# Designing a minibinder for the strands of CheW

This site on the chemotaxis protein CheW from Ferrovibrio mixes hydrophobic side chains, charged groups and exposed backbone, mostly along strands. A binder has to cover the greasy parts while replacing the hydrogen bonds that polar groups would otherwise make with water.

Target sequence: MSTYDVLLVNVSDQAYALPLLQIQEIRGWSPVNPLPDTDAACLGVLNLRGHVLPVFDARMILGKPAAEPKPQDVIVVAMLDGKPLGLLVDSVSDIVEIAAGNISRADQGETWSSGLVEGIATVGEQLVPVLALQKLTGNRLPAIAQAA

Starting minibinder, 78 residues: FSENDFIVQLFPKKDPNRPLTYRVPGELTPEFKKEARREVKKTNYLPIIKPAAEMKPFREIDAVLTYEQIIEVIKRLQ

Predicted structure:
């Protein structure tokens, strides 16, 4: 049957899964150009081979303790509705294929979902939240990260 | 330049700013994807393998390789 590919990342010592379909590339942290008058979770913009994209701090979006970006941090570049964006995470660990029976979706009136989690994946013996990339960024930079 | 080709991106875990990006003519099958991921797991790289149509516009291609050539490249990675 069909499967669901995810990128496993770490944010503040907790594992999360990102839908691989939306991910374009991975890169090491590099300083960004801050934007005035933007959401605090948006660290700024990055010029990636001629394309300007906003970079969001996953720690701030997920309500984690504040932390300065470090050289070992990783930017995950995703494409949402034809627009690129970066998500700063502490590290990436693996790419895994999840059978459809090993993911519980949160889109049917589930009360445990804050809107940032679209499902729970079983990876080995661990339960890993699957993050909704559009919801992580859609409410924070409407002018830059326009998601229809 | 077929839209049915696929892209293999290999990201070094210690330096993901220097990925290797290859275009492979032909259909991406589940069997090849599993084989390629299995081989990459023996290395210090992370693989993103997708149909070419799903990876616009950020692609920069290092080479065009056959199925056999890309597997051989992966096996020689550190």
């Amino acid at each position: 049957m069909s499967t669901y590919d995810v990128l496993l990342v770490n944010v503040s010592d907790q594992a999360y899964a990102l839908p691989l379909l939306q991910i374009q590339e991975i890169r090491g942290w590099s300083p960004v150009n801050p934007l005035p008058d933007t959401d605090a979770a948006c660290l700024g913009v990055l010029n990636l081979r001629g394309h300007v994209l906003p970079v969001f701090d996953a720690r701030m979006i997920l309500g984690k303790p504040a932390a300065e970006p470090k050289p070992q941090d990783v930017i995950v570049v995703a494409m949402l509705d034809g627009k690129p964006l970066g998500l700063l995470v502490d590290s990436v660990s693996d790419i895994v294929e999840i059978a459809a029976g090993n993911i519980s979706r949160a889109d049917q009136g589930e009360t445990w979902s804050s809107g940032l989690v679209e499902g729970i994946a079983t990876v080995g013996e661990q339960l890993v939240p699957v993050l909704a990339l559009q919801k992580l960024t859609g409410n924070r930079l409407p002018a830059i990260a326009q998601a229809a | 330049f077929s839209e049915n080709d696929f892209i293999v991106q290999l990201f070094p875990k210690k330096d993901p700013n220097r990925p290797l990006t290859y275009r492979v003519p032909g259909e991406l099958t589940p069997e090849f994807k599993k084989e390629a991921r299995r081989e990459v797991k023996k290395t210090n790289y992370l693989p993103i393998i997708k149909p070419a149509a799903e990876m616009k516009p950020f692609r920069e291609i290092d080479a065009v390789l056959t199925y056999e050539q890309i597997i051989e490249v992966i096996k020689r990675l550190q």

All structures and binding effects here were computed, and only experiments could confirm them. Each mutant was compared with the template, the best design at that point. Target residues are labelled as CheW's, and all others belong to the binder.

## The third strand and the loop after it

Swapping in L46K and I48E gave a far weaker predicted binder. In the third strand, L46 had rested against CheW V92 and D94, and I48 against CheW I26. The mutant could not be placed reliably, plausibly because charges had replaced hydrophobic contacts.

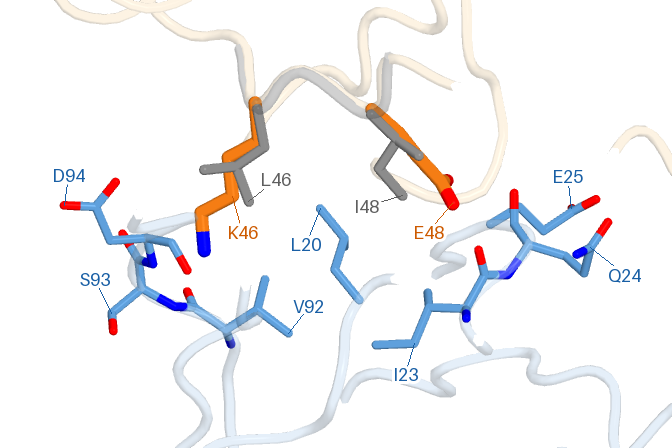
L46K and I48E on the template's pose near CheW I23, E25, V92 and D94, with old side chains gray, new ones orange and target residues blue. In every panel, a dashed line is a polar contact in that particular model; the text counts only contacts that most of the models share.

For K34R and P57L, the takeaway was much better predicted binding. The loop proline had only grazed CheW H51 and M79, whereas leucine nestled among CheW Q24, H51, M79 and P84 and hydrogen-bonded through its backbone to that glutamine. R34, in the first helix, found no stable partner, so leucine seemed the likelier contributor. This mutant became the template.

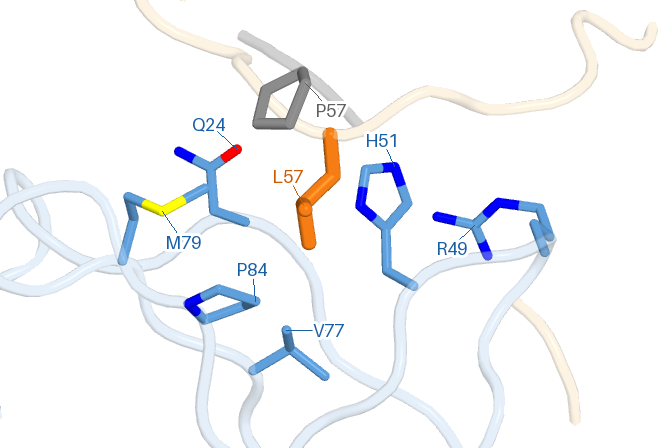
P57L among CheW Q24, H51, M79 and P84.

The I48E and K50E mutant's modelled binding was far weaker than the template's. I48 had covered CheW E25 and I26, while K50 had hydrogen-bonded to the backbone of CheW L20, L21 and I23. Glutamate offers neither a hydrophobic tip nor a donor for backbone carbonyls, which may be why no dependable pose emerged.

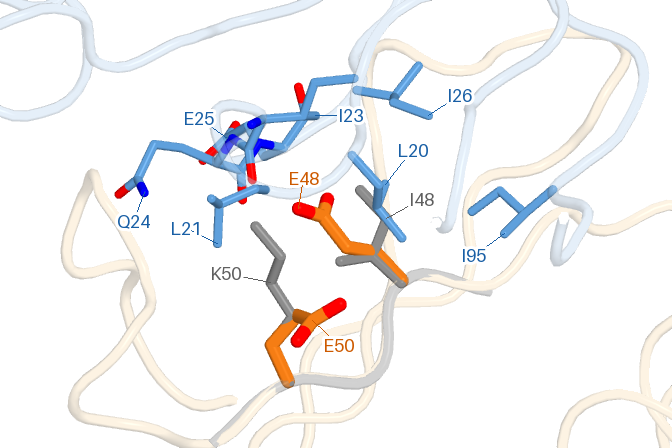
I48E and K50E on the template's pose, beside CheW L20, L21, I23, E25 and I26.

With the loop mutations R18G and E54P, the complex was predicted to form far less readily. R18 had merely brushed CheW R27, but the E54 backbone had hydrogen-bonded to CheW Q24. Neither replacement held a contact, and N17 lost its backbone pairing with CheW G28. Proline's constrained backbone or glycine's flexibility could have been responsible.

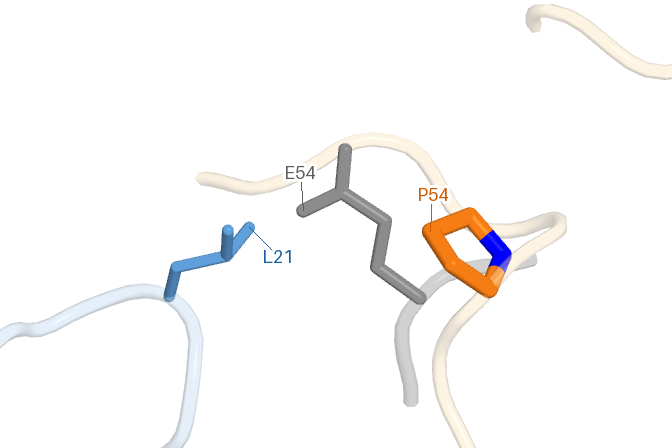
E54P near CheW L21.

K14I with I48N was a large loss for predicted binding, leaving no trustworthy pose. Loop residue K14 had only skimmed CheW Q72, so the likelier cause was a polar amide where I48 had lain against CheW E25 and I26.

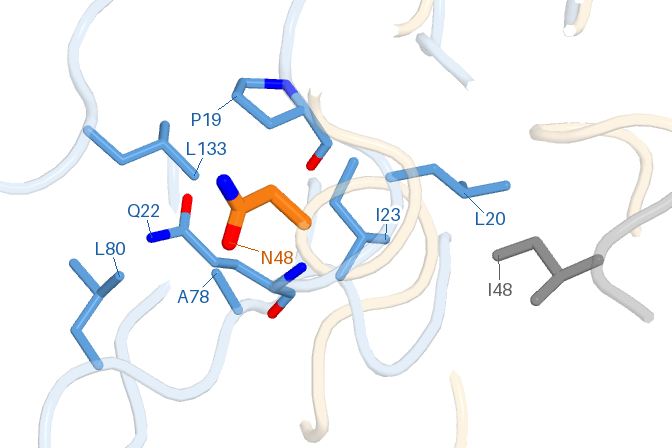
I48N on the template's pose, with CheW P19, L20, Q22 and I23.

## The first strand and its adjoining loop

F6V, in the binder's first strand, strengthened predicted binding. Neither residue made lasting contact with CheW, so the effect was presumably indirect. F11 shifted from CheW R27, V74 and V92 toward CheW E25, and P16 settled against CheW I26 and R27. F6V joined the template.

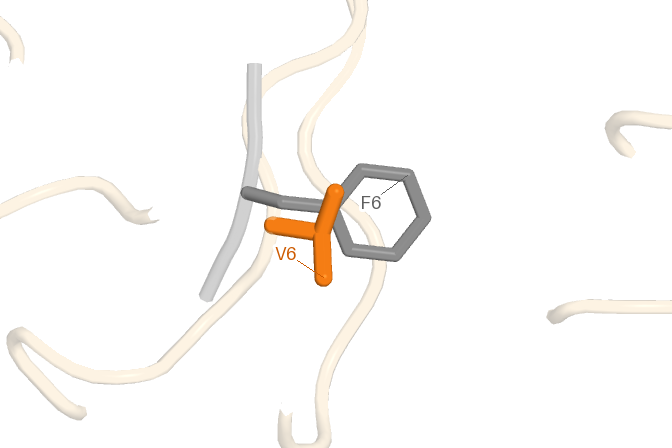
F6V, with no CheW residue close enough to draw.

Swapping in P16E produced a weaker predicted binder. Proline had leaned on CheW I26, R27 and G28, but glutamate held no contact, even with the arginine, and N17 lost its hydrogen bond to CheW G28. This loop position appeared to need nonpolar surface.

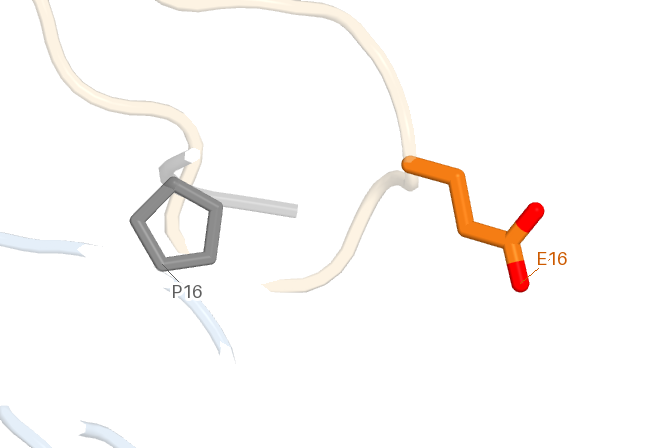
P16E, with the old binder laid onto the new pose and no CheW residue close enough to draw.

With F1M and P16L, computed binding improved. Leucine kept the contacts with CheW I26 and R27 and reached CheW V74, consistent with a hydrophobic patch that had room to spare. Position 1 stayed off the interface, although its contribution was not isolated. Both mutations entered the template.

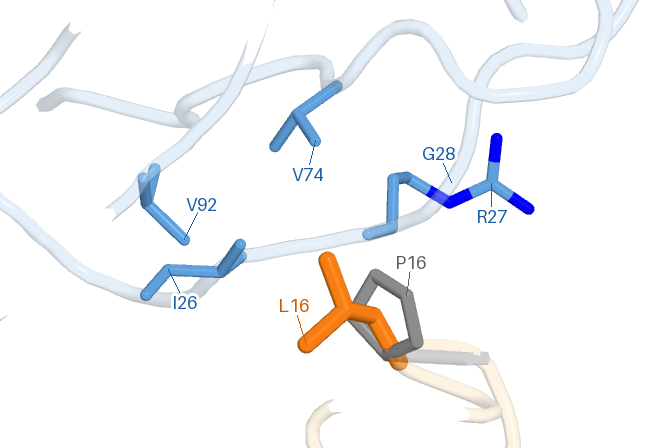
P16L beside CheW I26, R27, G28, V74 and V92.

## The first helix, third strand and contact loops

Predicted binding of the R37P and E54D mutant was weaker than the template's. D54 preserved the backbone hydrogen bond to CheW Q24, but the salt bridge from R37 to CheW D5 disappeared, as did those from K33 to CheW D5 and R34 to CheW E97. Proline may have distorted the helix as well as removing a charge.

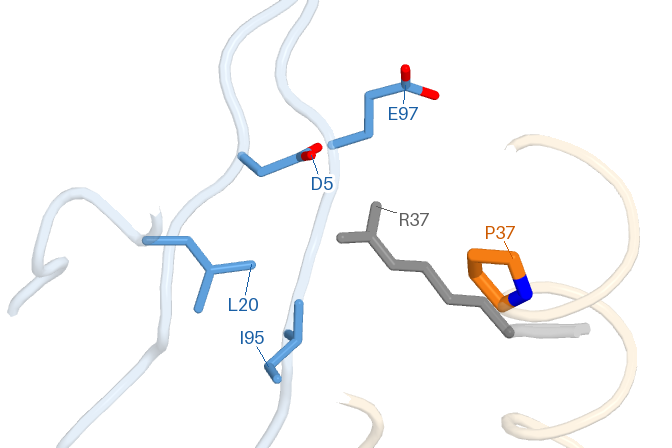
R37P near CheW D5, L20, I95 and E97.

After P47G and A53L, the complex was expected to form far less readily, and its arrangement was uncertain. P47 had only brushed CheW I95 and A53 had no steady partner, so the contacts did not explain the result.

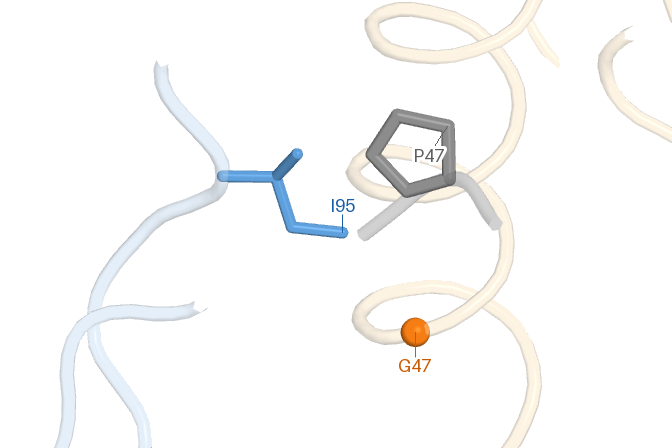
P47G on the template's pose, beside CheW I95.

L16Y with K56W was about neutral for predicted binding. Tyrosine retained leucine's partners and added CheW V92, which L46 relinquished. Tryptophan, like lysine, lay against CheW Q24 and M79 and kept the backbone hydrogen bond to the glutamine. Both loop positions seemed to tolerate aromatic bulk, but the template stayed unchanged.

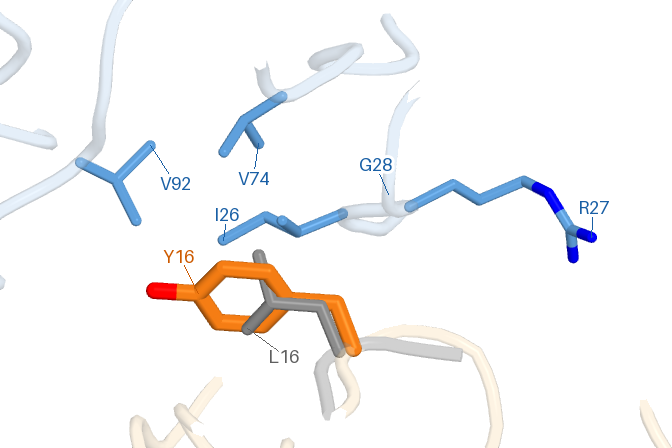
L16Y beside CheW I26, R27, V74 and V92.

The loop reversion L57P weakened predicted binding. Proline touched only CheW H51, giving up leucine's packing with CheW Q24, M79 and P84 and its backbone hydrogen bonds to CheW Q24 and R49. Made alone, this mutation showed that leucine mattered in its own right.

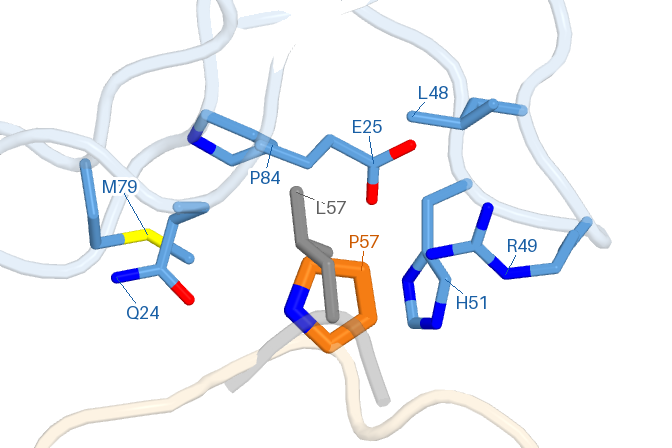
L57P among CheW Q24, R49, H51, M79 and P84.

Introducing P47W and L57T left a weaker predicted binder. Tryptophan gained contact with CheW L20 and I95, while threonine hydrogen-bonded to CheW E25 but did not reach CheW M79 or P84. The additions apparently could not repay the loss of leucine's hydrophobic coverage.

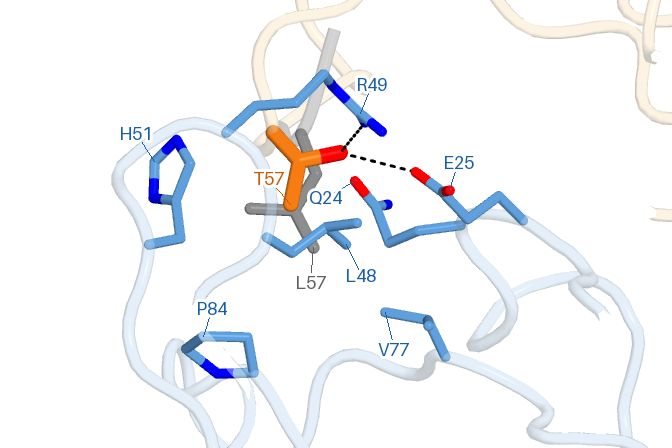
L57T near CheW Q24, E25, H51 and P84.

## The strands and the charged helix face

For Q9N, the result was a sharp deterioration in predicted binding, with no reliable placement on the target. The first-strand glutamine had hydrogen-bonded to the backbone of CheW Q24. Asparagine carries the same amide on a chain one methylene shorter, so reach probably mattered.

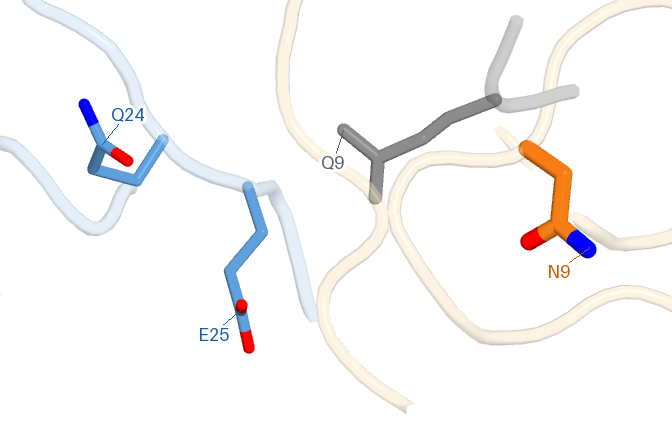
Q9N beside CheW Q24 and E25.

The P12D and T21V mutant's computed binding was roughly on par with the template's. Neither strand position engaged CheW steadily before or after. K13 gained a hydrogen bond to the CheW S93 backbone without evident benefit, and the mutations were not kept.

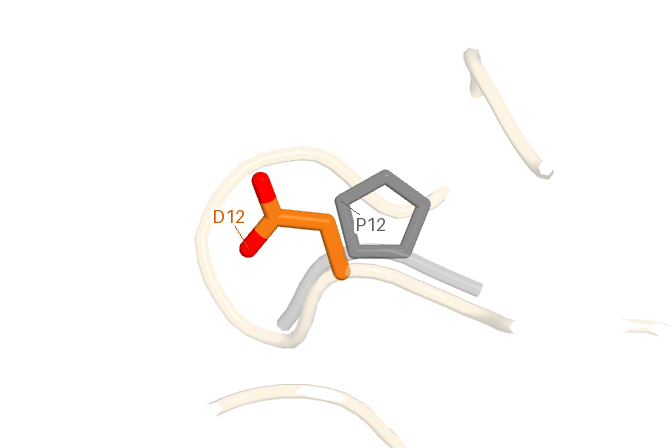
P12D, with no CheW residue within drawing range.

With R37H and K50N, the complex was predicted to form much less readily. Histidine only grazed CheW D5, where arginine had formed a salt bridge. Asparagine still bonded to the backbone of CheW I23 but no longer to CheW L20 or L21. Losing either long, cationic side chain could have been costly.

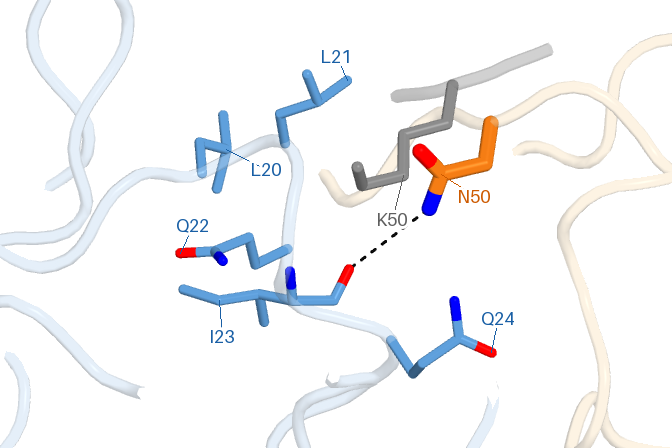
K50N beside CheW L20, L21, Q22, I23 and Q24.

F11Y with I48P was a large loss for modelled binding. Tyrosine stayed against CheW E25 and I26 and added a hydrogen bond to the latter's backbone, but P48 disengaged. The binder shifted, breaking the links from Q9 to CheW Q24 and K41 to CheW D94. Proline, which suits strands poorly, was the likelier cause.

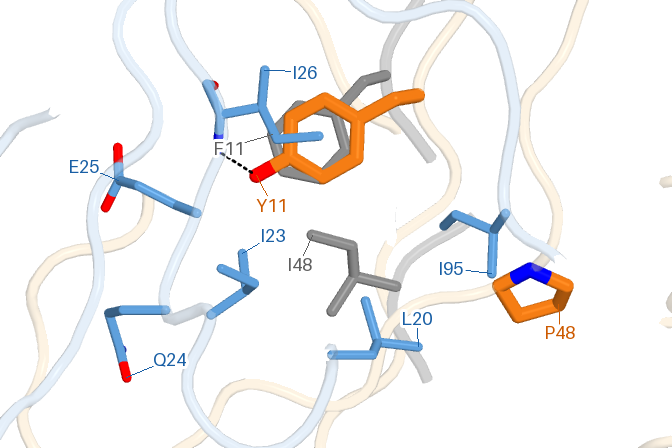
F11Y and I48P near CheW Q24, E25, I26 and I95.

The aromatic replacements R37Y and R59W greatly weakened predicted binding. Y37 hydrogen-bonded to CheW D5, and W59 lay against CheW E25 and R49, but the arginines' salt bridges to those acids were gone. Q9 and R34 also lost their partners. Relieving the like-charge proximity of R59 and CheW R49 apparently did not compensate.

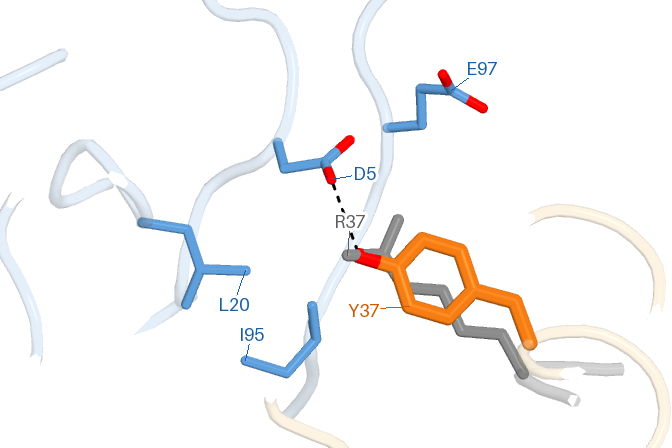
R37Y near CheW D5, L20, I95 and E97.

## The whole interface

The best design carried F1M, F6V, P16L, K34R and P57L. It was predicted to bind far better than the start, with a confidently modelled interface.

Final sequence: MSENDVIVQLFPKKDLNRPLTYRVPGELTPEFKREARREVKKTNYLPIIKPAAEMKLFREIDAVLTYEQIIEVIKRLQ

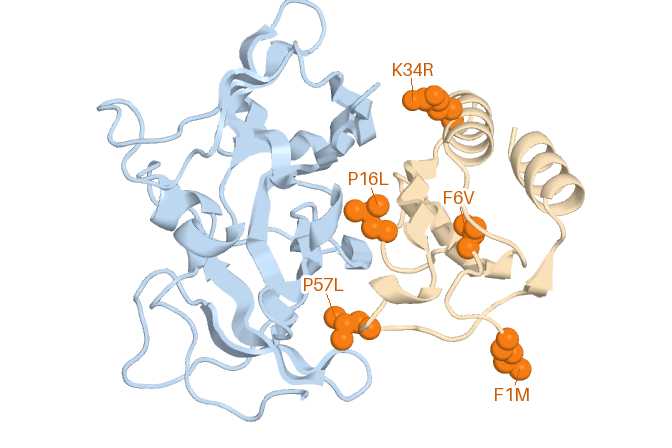
The final complex, with CheW pale blue, the binder pale orange and side chains that differ from the start as orange spheres.

The predictions favored hydrophobic side chains around CheW I26: phenylalanine at binder position 11, isoleucine at 48, and leucine or possibly tyrosine at 16. They also favored leucine at 57, against CheW H51, M79 and P84. Around these patches they preferred long polar side chains, with Q9 and K50 reaching the target backbone and K33, R34, R37, K41 and R59 pairing with CheW's acids.

The predictions argued against shortening Q9, placing glutamate at 16 or returning proline to 57, each tested alone. On the less certain evidence of paired mutations, they also disfavored polar residues or proline at 48, loss of the positive charge at 37 or 50, and proline at 54, where the loop backbone met CheW Q24.